# Shaping a minibinder for a protease-associated domain

A lysine on one of the target's loops brings a positive charge to the binding site, which also takes in a loop running from a hydrophobic valine to a stretch of small and acidic residues. The target is protease-associated domain-containing protein 1-like from Pteriomorphia, possibly a single domain of it, and the binder is a helical minibinder of 73 residues.

Target sequence: MTKKVFESLFLTFAVTFLTALCSDVKFATTPDLNLLYTSDNLFMQIVEPEEISYVYKVRPAKNFGGEFEKIYHHVPLVVANPYNGCSELVDKQLVHGAVVLIQRGDCSFVTKTINAENAGAVAVLITDNDTQNDEAQIQMVQDGTEREVQIPSLFLLGKDGYMIKATLEKYHMDSAIINIPFNITGMPTMINQQPPWTLW

Starting binder sequence: MKKPFSEETKEKVRKAGRPLVEGYGKEHGLTEEQTENLLEIVTEFYFEFIDDEDESDDEVAKRFEKFFESVIY

Predicted structure:
């Protein structure tokens, strides 16, 4: 094995291993974002606006939706219109290349994710319609229709979704700016910045 | 961590949930195969969270309905 091949394999392993340390998973192959899915949860960081600039816990769907193909850095988070995502999204220009926040209810999680994907979203956050839910993570399941969805679909606590949407409305912002998936193991000297209204 | 469960308990839950999932399948145009697959998937997920080994059939059916709605909608 040449030095260049060995160094490439080692760097790939080291990067993958560092990103997976939070999940307690051993990994020795090429970069594989699937290591971020070895726990029940992923994380999102909100960069802007500052008022909601925390780290949020999100839960991938149990058996539908894709996995993140890459780490999205400074990607827009846009509130869906309609908010329930049960029909074609109106603001496709804002949604294209963005992560979309959709409210639970009225149709299946799969339908919401399809509508977001059709509008060009790179991922979907589905927030609980109980805006006081600050602890219960829902397991999202395919609706039996065998419709394929390629983008990630993740559950967000209702309190978190409410606070994000309310803050964007307060500041008349079209989007937040986020990092997803967010690697919390890269902060050895800092306390994880959970929202003050949600404990996980 | 998934707890072990008996095949008897699994069949009890599947039996209790079948009318609901079959009704859902008819309403949403699922084939019999799609409906059966959905019942199996939801039953397996149910046991990751709920232990109904000592519950009546009526209690199981009620919990299954709430669980089904919570994981689909």
């Amino acid at each position: 094995m040449t030095k260049k091949v060995f160094e490439s394999l080692f760097l790939t392993f080291a990067v993958t291993f560092l990103t997976a340390l939070c999940s307690d998973v051993k990994f020795a192959t090429t970069p594989d974002l699937n290591l971020l899915y070895t726990s029940d949860n992923l994380f999102m960081q909100i960069v802007e606006p500052e008022e909601i600039s925390y780290v949020y816990k999100v839960r991938p769907a149990k058996n539908f939706g894709g996995e993140f193909e890459k780490i999205y850095h400074h990607v827009p988070l846009v509130v869906a219109n309609p908010y329930n995502g049960c029909s074609e999204l109106v603001d496709k220009q804002l949604v294209h290349g963005a992560v979309v926040l959709i409210q639970r209810g009225d149709c299946s999680f799969v339908t919401k994710t399809i509508n977001a994907e059709n509008a060009g979203a790179v991922a979907v956050l589905i927030t609980d319609n109980d805006t006081q839910n600050d602890e219960a993570q829902i397991q999202m399941v395919q609706d039996g229709t065998e419709r394929e969805v390629q983008i990630p679909s993740l559950f967000l606590l209702g309190k978190d979704g409410y606070m994000i949407k309310a803050t964007l409305e307060k500041y008349h912002m079209d989007s937040a700016i986020i990092n997803i998936p967010f690697n919390i193991t890269g902060m050895p000297t800092m306390i994880n910045q959970q929202p003050p209204w949600t404990l996980w | 961590m998934k707890k072990p469960f008996s095949e008897e308990t699994k069949e009890k839950v599947r039996k209790a949930g079948r009318p609901l999932v079959e009704g859902y399948g008819k309403e949403h145009g699922l084939t019999e195969e799609q409906t059966e697959n959905l019942l199996e998937i939801v039953t397996e997920f149910y046991f990751e969270f709920i232990d109904d080994e000592d519950e009546s059939d009526d209690e199981v059916a009620k919990r299954f309905e709430k669980f089904f709605e919570s994981v689909i909608y």

Every structure and outcome here is computed, and none is measured. Each round makes one edit to the template, meaning the best design so far.

## Round 1: E48K

Glu48, on the binder's second helix, forms a salt bridge with the target's Lys62. What does reversing its charge do?

Prediction: The edit is predicted to be neutral, and the template stays. Lys48 places a like charge near Lys62, while packing against target Gln139 passes from binder Phe49 to Phe45. The original salt bridge apparently contributes little.

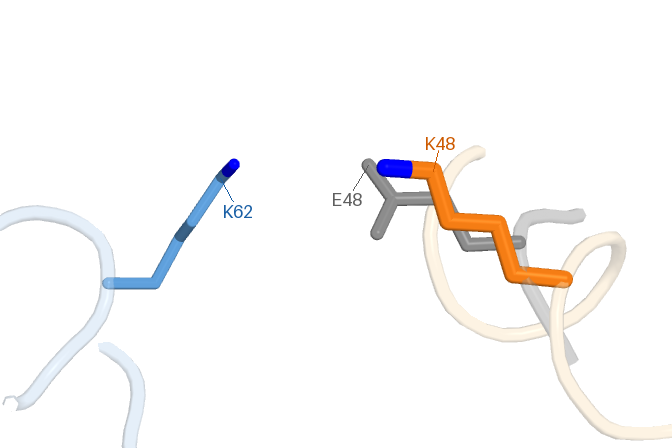
E48K beside Lys62, with the old side chain gray, the new one orange and the target blue. These views use one predicted model apiece and draw its polar contacts as dashes; a bond that most other predictions lack is treated as absent in the text.

## Round 2: L38T

Binder Leu38, on helix 2, rests against the target's Asp143 and Gly144. How does a smaller, more polar threonine fare?

Prediction: Threonine is predicted to be deleterious, so leucine stays. The variant has no reliable placement on the target. A shorter side chain may fail to reach the loop, and threonine also suits helices less well.

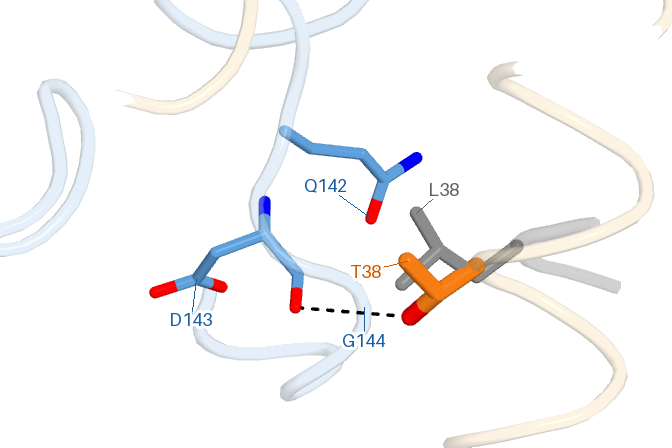
L38T with target Gln142, Asp143 and Gly144.

## Round 3: N37Q

Asn37, on binder helix 2, only grazes the target's Glu146. What happens when its side chain grows by one carbon?

Prediction: The predicted effect is deleterious, and asparagine remains. The bound arrangement is uncertain, so contacts do not explain the cost of this conservative edit.

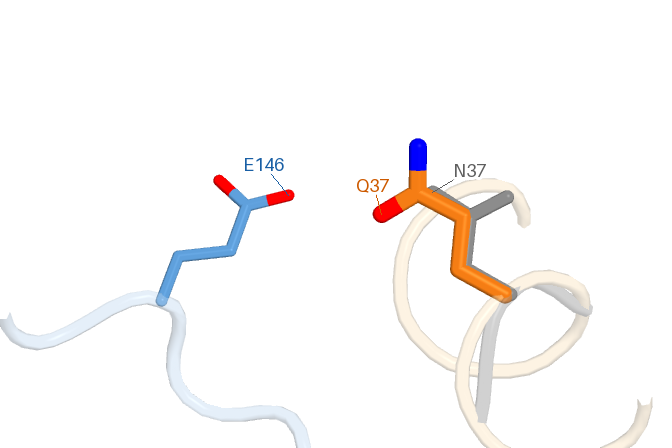
N37Q laid onto the template's pose, near target Glu146.

## Round 4: Y73Q

The binder's last residue, Tyr73, lies against target Cys107 and Ser108, and its backbone hydrogen-bonds to Arg104 and to the backbone of Gly105. What does glutamine do here?

Prediction: Glutamine is predicted to be strongly deleterious and is not kept. No dependable complex emerges. Any residue has a backbone to offer, so the loss probably reflects the ring, whose packing may hold the chain end in place.

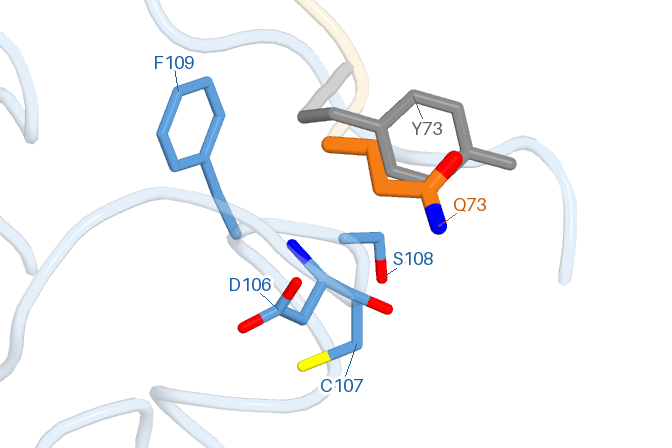
Y73Q laid onto the template's pose, with target Asp106, Cys107, Ser108 and Phe109.

## Round 5: L30K

Leu30, in the loop between the binder's first two helices, covers target Gly144 and Thr145. What follows from putting lysine there?

Prediction: A strongly deleterious effect is predicted, leaving the template unchanged. The variant cannot be placed with confidence. Glycine lets a hydrophobic side chain approach the target backbone closely, and burying a charge in such a spot is likely costly.

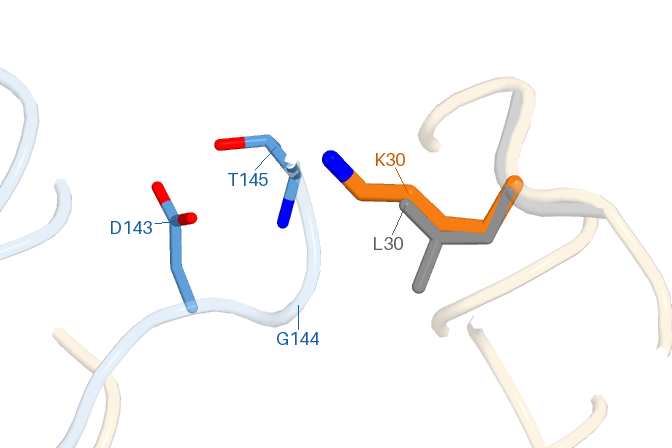
L30K with target Asp143, Gly144 and Thr145.

## Round 6: F49Y

Phe49, on binder helix 2, touches the target's Gln139. What is the effect of adding a hydroxyl to its ring?

Prediction: The edit is predicted to be beneficial, and F49Y enters the template. Tyr49 makes no consistent contact with the target, so the interface does not explain the gain. A more polar ring may simply suit a partly exposed position.

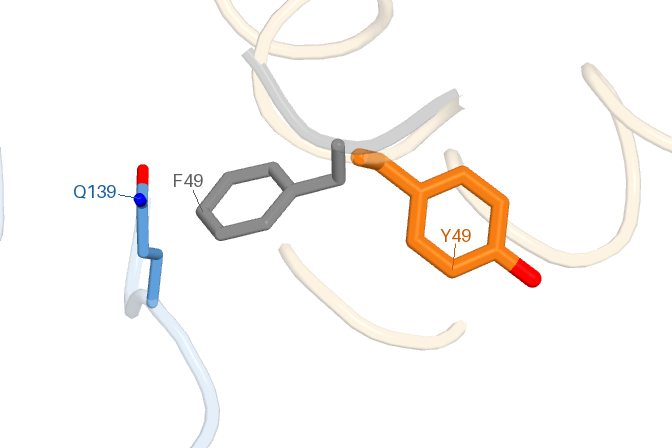
F49Y with target Gln139.

## Round 7: Y73H

Binder Tyr73 still meets target Cys107 and Ser108, with backbone hydrogen bonds to Arg104 and Gly105. How does histidine's smaller ring compare?

Prediction: Histidine is predicted to be neutral, and the template keeps tyrosine. His73 retains the Arg104 bond and Ser108 packing but loses Gly105 and Cys107. Elsewhere, binder Gln34 gains a hydrogen bond to the backbone of target Thr145, and binder Asn37 gains one to Glu146. These may offset the losses.

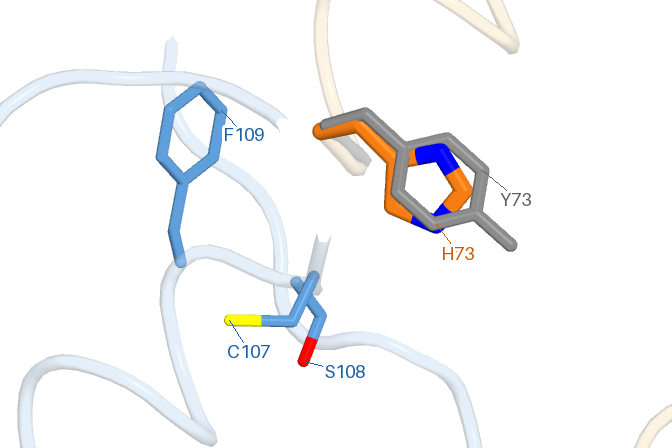
Y73H with target Cys107, Ser108 and Phe109.

## Round 8: V71N

Val71, on binder helix 3, nestles against target Gln139 and Val141, and its backbone hydrogen-bonds to that of Val141. What does a similarly sized but polar asparagine do?

Prediction: Asparagine is predicted to be strongly deleterious, so valine stays. No trustworthy binding mode is found. Hydrophobic contact between the valines probably shelters their backbone bond, a job for which an amide is poorly suited.

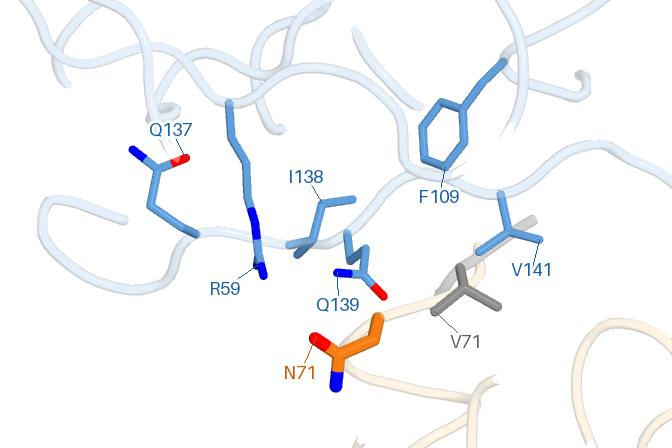
V71N with target residues including Phe109, Ile138, Gln139 and Val141.

## Round 9: S70T

Ser70, on binder helix 3, hydrogen-bonds through its backbone to the target's Arg104. Does an extra methyl group matter?

Prediction: The edit is predicted to be deleterious and is dropped. The variant's position on the target is unresolved. Since the original contact uses the backbone, the side chain may act indirectly, by shaping the end of the helix.

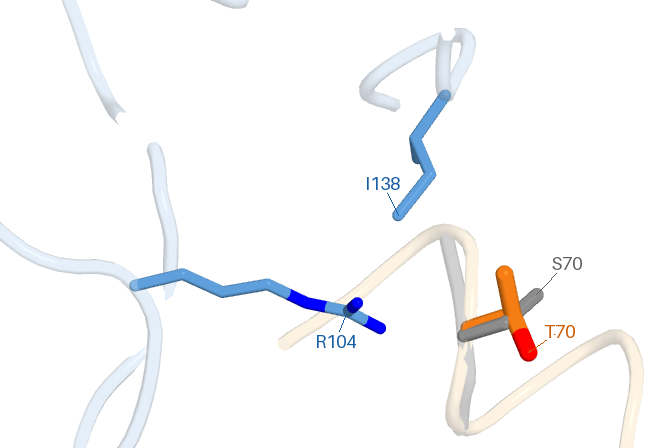
S70T with target Arg104 and Ile138.

## Round 10: Q34E

Gln34, on binder helix 2, lies against the target's Glu146. What happens when its amide becomes an acid?

Prediction: Glutamate is predicted to be deleterious, and glutamine remains. Glu34 now sits on target Gly144 and Thr145, which binder Leu30 no longer touches, and binder Tyr24 loses its hydrogen bond to the Asp143 backbone. New bonds from binder Asn37 to Glu146 and from the binder's Glu69 backbone to target Arg104 do not compensate. Repulsion from Glu146 may drive the rearrangement.

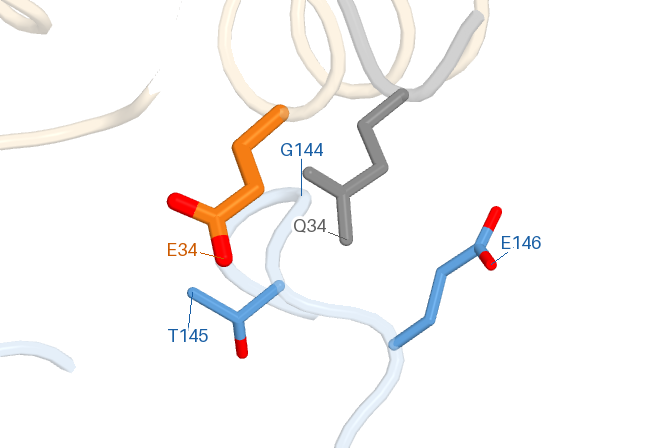
Q34E with target Gly144, Thr145 and Glu146.

## Round 11: L30F

Binder Leu30 sits over target Gly144 and Thr145. How does a larger hydrophobic side chain, phenylalanine, fare?

Prediction: The predicted effect is strongly deleterious, and leucine stays. The complex is poorly defined. Together with L30K, this suggests that the spot needs leucine's size and shape as well as a nonpolar surface.

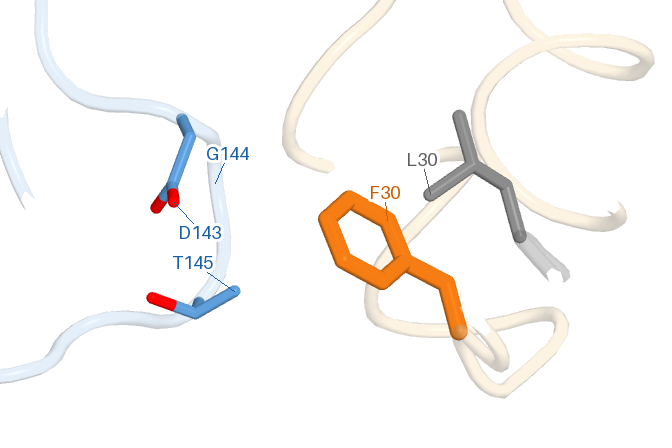
L30F with target Asp143, Gly144 and Thr145.

## Round 12: Q34Y

Binder Gln34 contacts target Glu146. What does an uncharged aromatic tyrosine do in its place?

Prediction: Tyrosine is predicted to be deleterious and is not carried forward. The variant settles into no clear pose. With both an acid and a bulky ring disfavored, the position seems to prefer a slender, neutral, polar side chain.

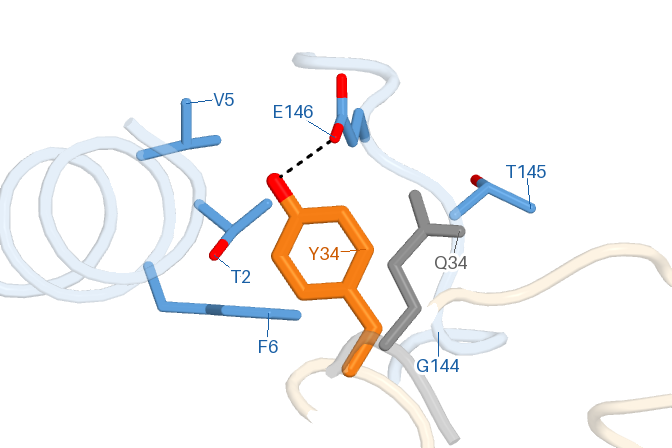
Q34Y with target residues including Gly144, Thr145 and Glu146.

## Round 13: S70A

Binder Ser70 reaches target Arg104 through a backbone hydrogen bond. What comes of removing its side-chain hydroxyl?

Prediction: A deleterious effect is predicted, so serine remains. There is no reliable pose to inspect. Alanine lacks the hydroxyl, while threonine keeps it but adds a branch, so the local structure may need a side chain that is both small and polar.

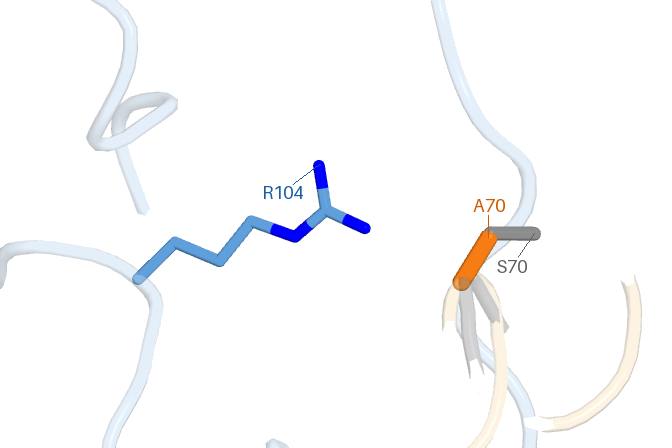
S70A laid onto the template's pose, near target Arg104.

## Round 14: F45L

Phe45, on binder helix 2, presses against target Lys62, Asn63 and Val141. What happens when leucine replaces the ring?

Prediction: Leucine is predicted to be beneficial, and F45L joins F49Y in the template. Leu45 touches target Lys62 and Gln139. Binder Ile41 now reaches Lys62 and Asn63, and binder Asn37 hydrogen-bonds to Glu146, although binder Leu38 loses contact with Asp143. The ring may be too bulky for this largely polar patch, and removing it may let the helix settle differently.

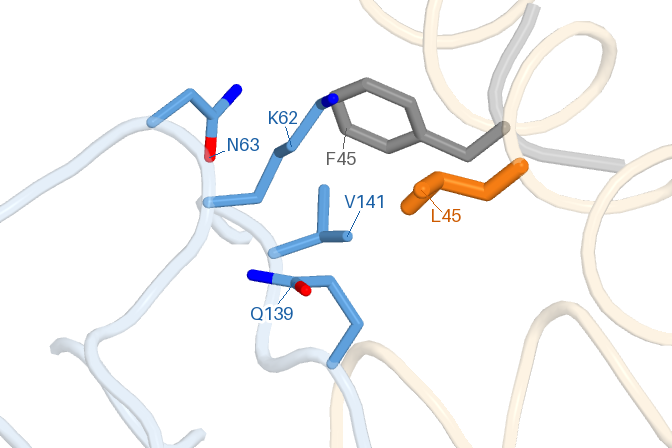
F45L with target Lys62, Asn63, Gln139 and Val141.

## Round 15: V71N

In the new template, binder Val71 meets target Val141 through both packing and a backbone hydrogen bond. How does asparagine fare in this setting?

Prediction: Once again it is predicted to be strongly deleterious, and valine is retained. The binding mode is again uncertain. The same result in two templates supports a need for hydrophobic packing here.

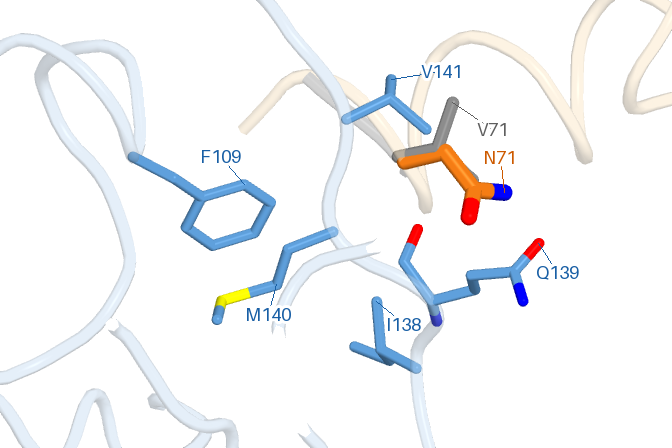
V71N with target Phe109, Ile138, Gln139, Met140 and Val141.

## Round 16: L45E

Binder Leu45 rests on target Lys62 and Gln139. What does a negative charge do at this position?

Prediction: Glutamate is predicted to be beneficial and replaces leucine in the template. Glu45 keeps the packing against Lys62 and adds a salt bridge, the likely source of the gain. Binder Leu38 regains Asp143, binder Ile41 trades Lys62 for target Gln142, and binder Tyr49 loses a hydrogen bond to target Arg59 seen in the preceding template. Given the neutral charge reversal at position 48, the value of pairing with Lys62 seems to depend on where the acid sits.

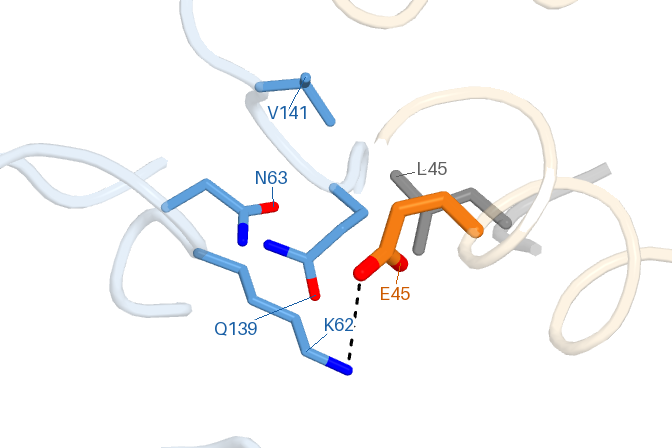
L45E with target Lys62, Asn63, Gln139 and Val141.

## Round 17: Y73H

Binder Tyr73 now lies against target Cys107 and Ser108, with its backbone bonded to Arg104. What does histidine do in the template carrying Glu45?

Prediction: This time histidine is predicted to be strongly deleterious, so tyrosine stays. His73 keeps only the Ser108 contact. Unlike in round 7, the Arg104 bond is lost and nothing is gained elsewhere, which may explain the difference. An edit tolerated in one template can be costly in another.

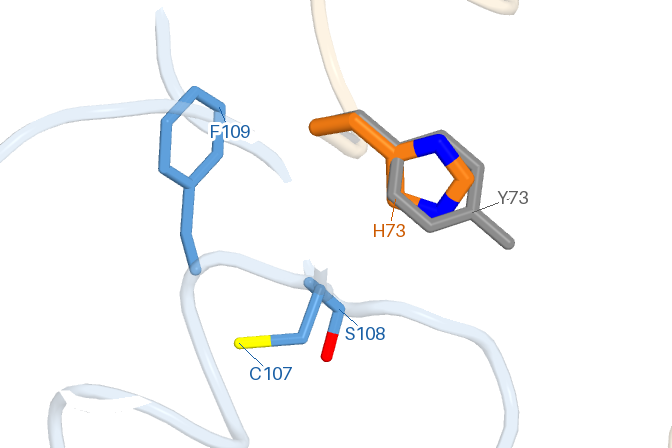
Y73H with target Cys107, Ser108 and Phe109.

## Round 18: I41T

Ile41, on binder helix 2, contacts target Asn63 and Gln142. How does threonine, also branched but smaller and polar, compare?

Prediction: The edit is predicted to be beneficial, and I41T enters the template. Thr41 only brushes target Asn63 and Val141, while binder Ile72 regains packing against Val141. Less bulk here may let helix 3 sit more snugly on the target.

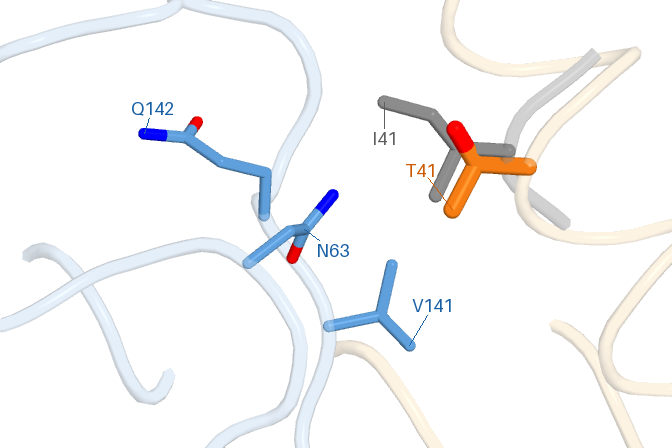
I41T with target Asn63, Val141 and Gln142.

## The final design

The best design overall is the template after round 18. It carries I41T, F45E (by way of leucine) and F49Y. It is predicted to be far better than the starting binder, and its interface is modelled with confidence.

Final binder sequence: MKKPFSEETKEKVRKAGRPLVEGYGKEHGLTEEQTENLLETVTEEYFEYIDDEDESDDEVAKRFEKFFESVIY

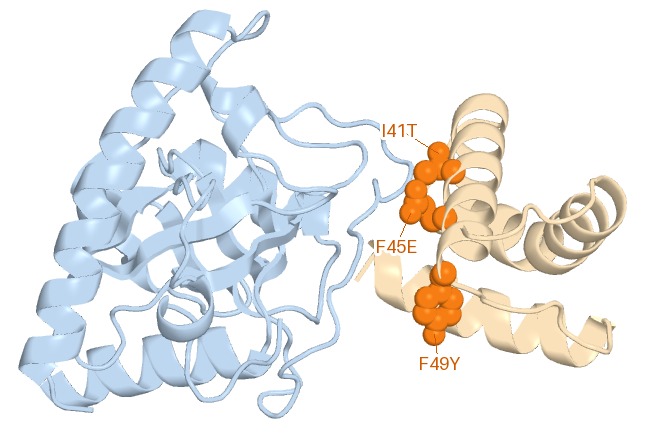
The final complex, with the target pale blue, the binder pale orange and the side chains changed by I41T, F45E and F49Y as orange spheres.

## What this target wants from a binder

At the binder's C-terminal end, the predictions favor backbone hydrogen bonds supported by close packing. Hydrophobic Val71 pairs with target Val141, and aromatic Tyr73 covers Cys107 and Ser108. Small, polar Ser70 is preferred to alanine or threonine beside target Arg104. Binder Ile72 bonds to the backbone of target Phe109 and touches Val141 and Asp143, though no edit tests it.

Along the target loop from Asp143 to Glu146, the predictions favor leucines at binder positions 30 and 38, with the neutral amides Gln34 and Asn37 supplying hydrogen bonds. Binder Tyr24, also untested, bonds to the Asp143 backbone. Facing target Lys62 and Asn63, they favor an acid at position 45 and a small threonine at 41. Tyrosine is preferred to phenylalanine at 49, for reasons the contacts leave open.

The edits most worth avoiding, by these predictions, are a positive charge or a ring at position 30, a polar amide at 71 and the replacement of Tyr73, where even histidine is tolerated in only one setting. An acid or a ring at 34, a longer amide at 37 and threonine at 38 are also disfavored.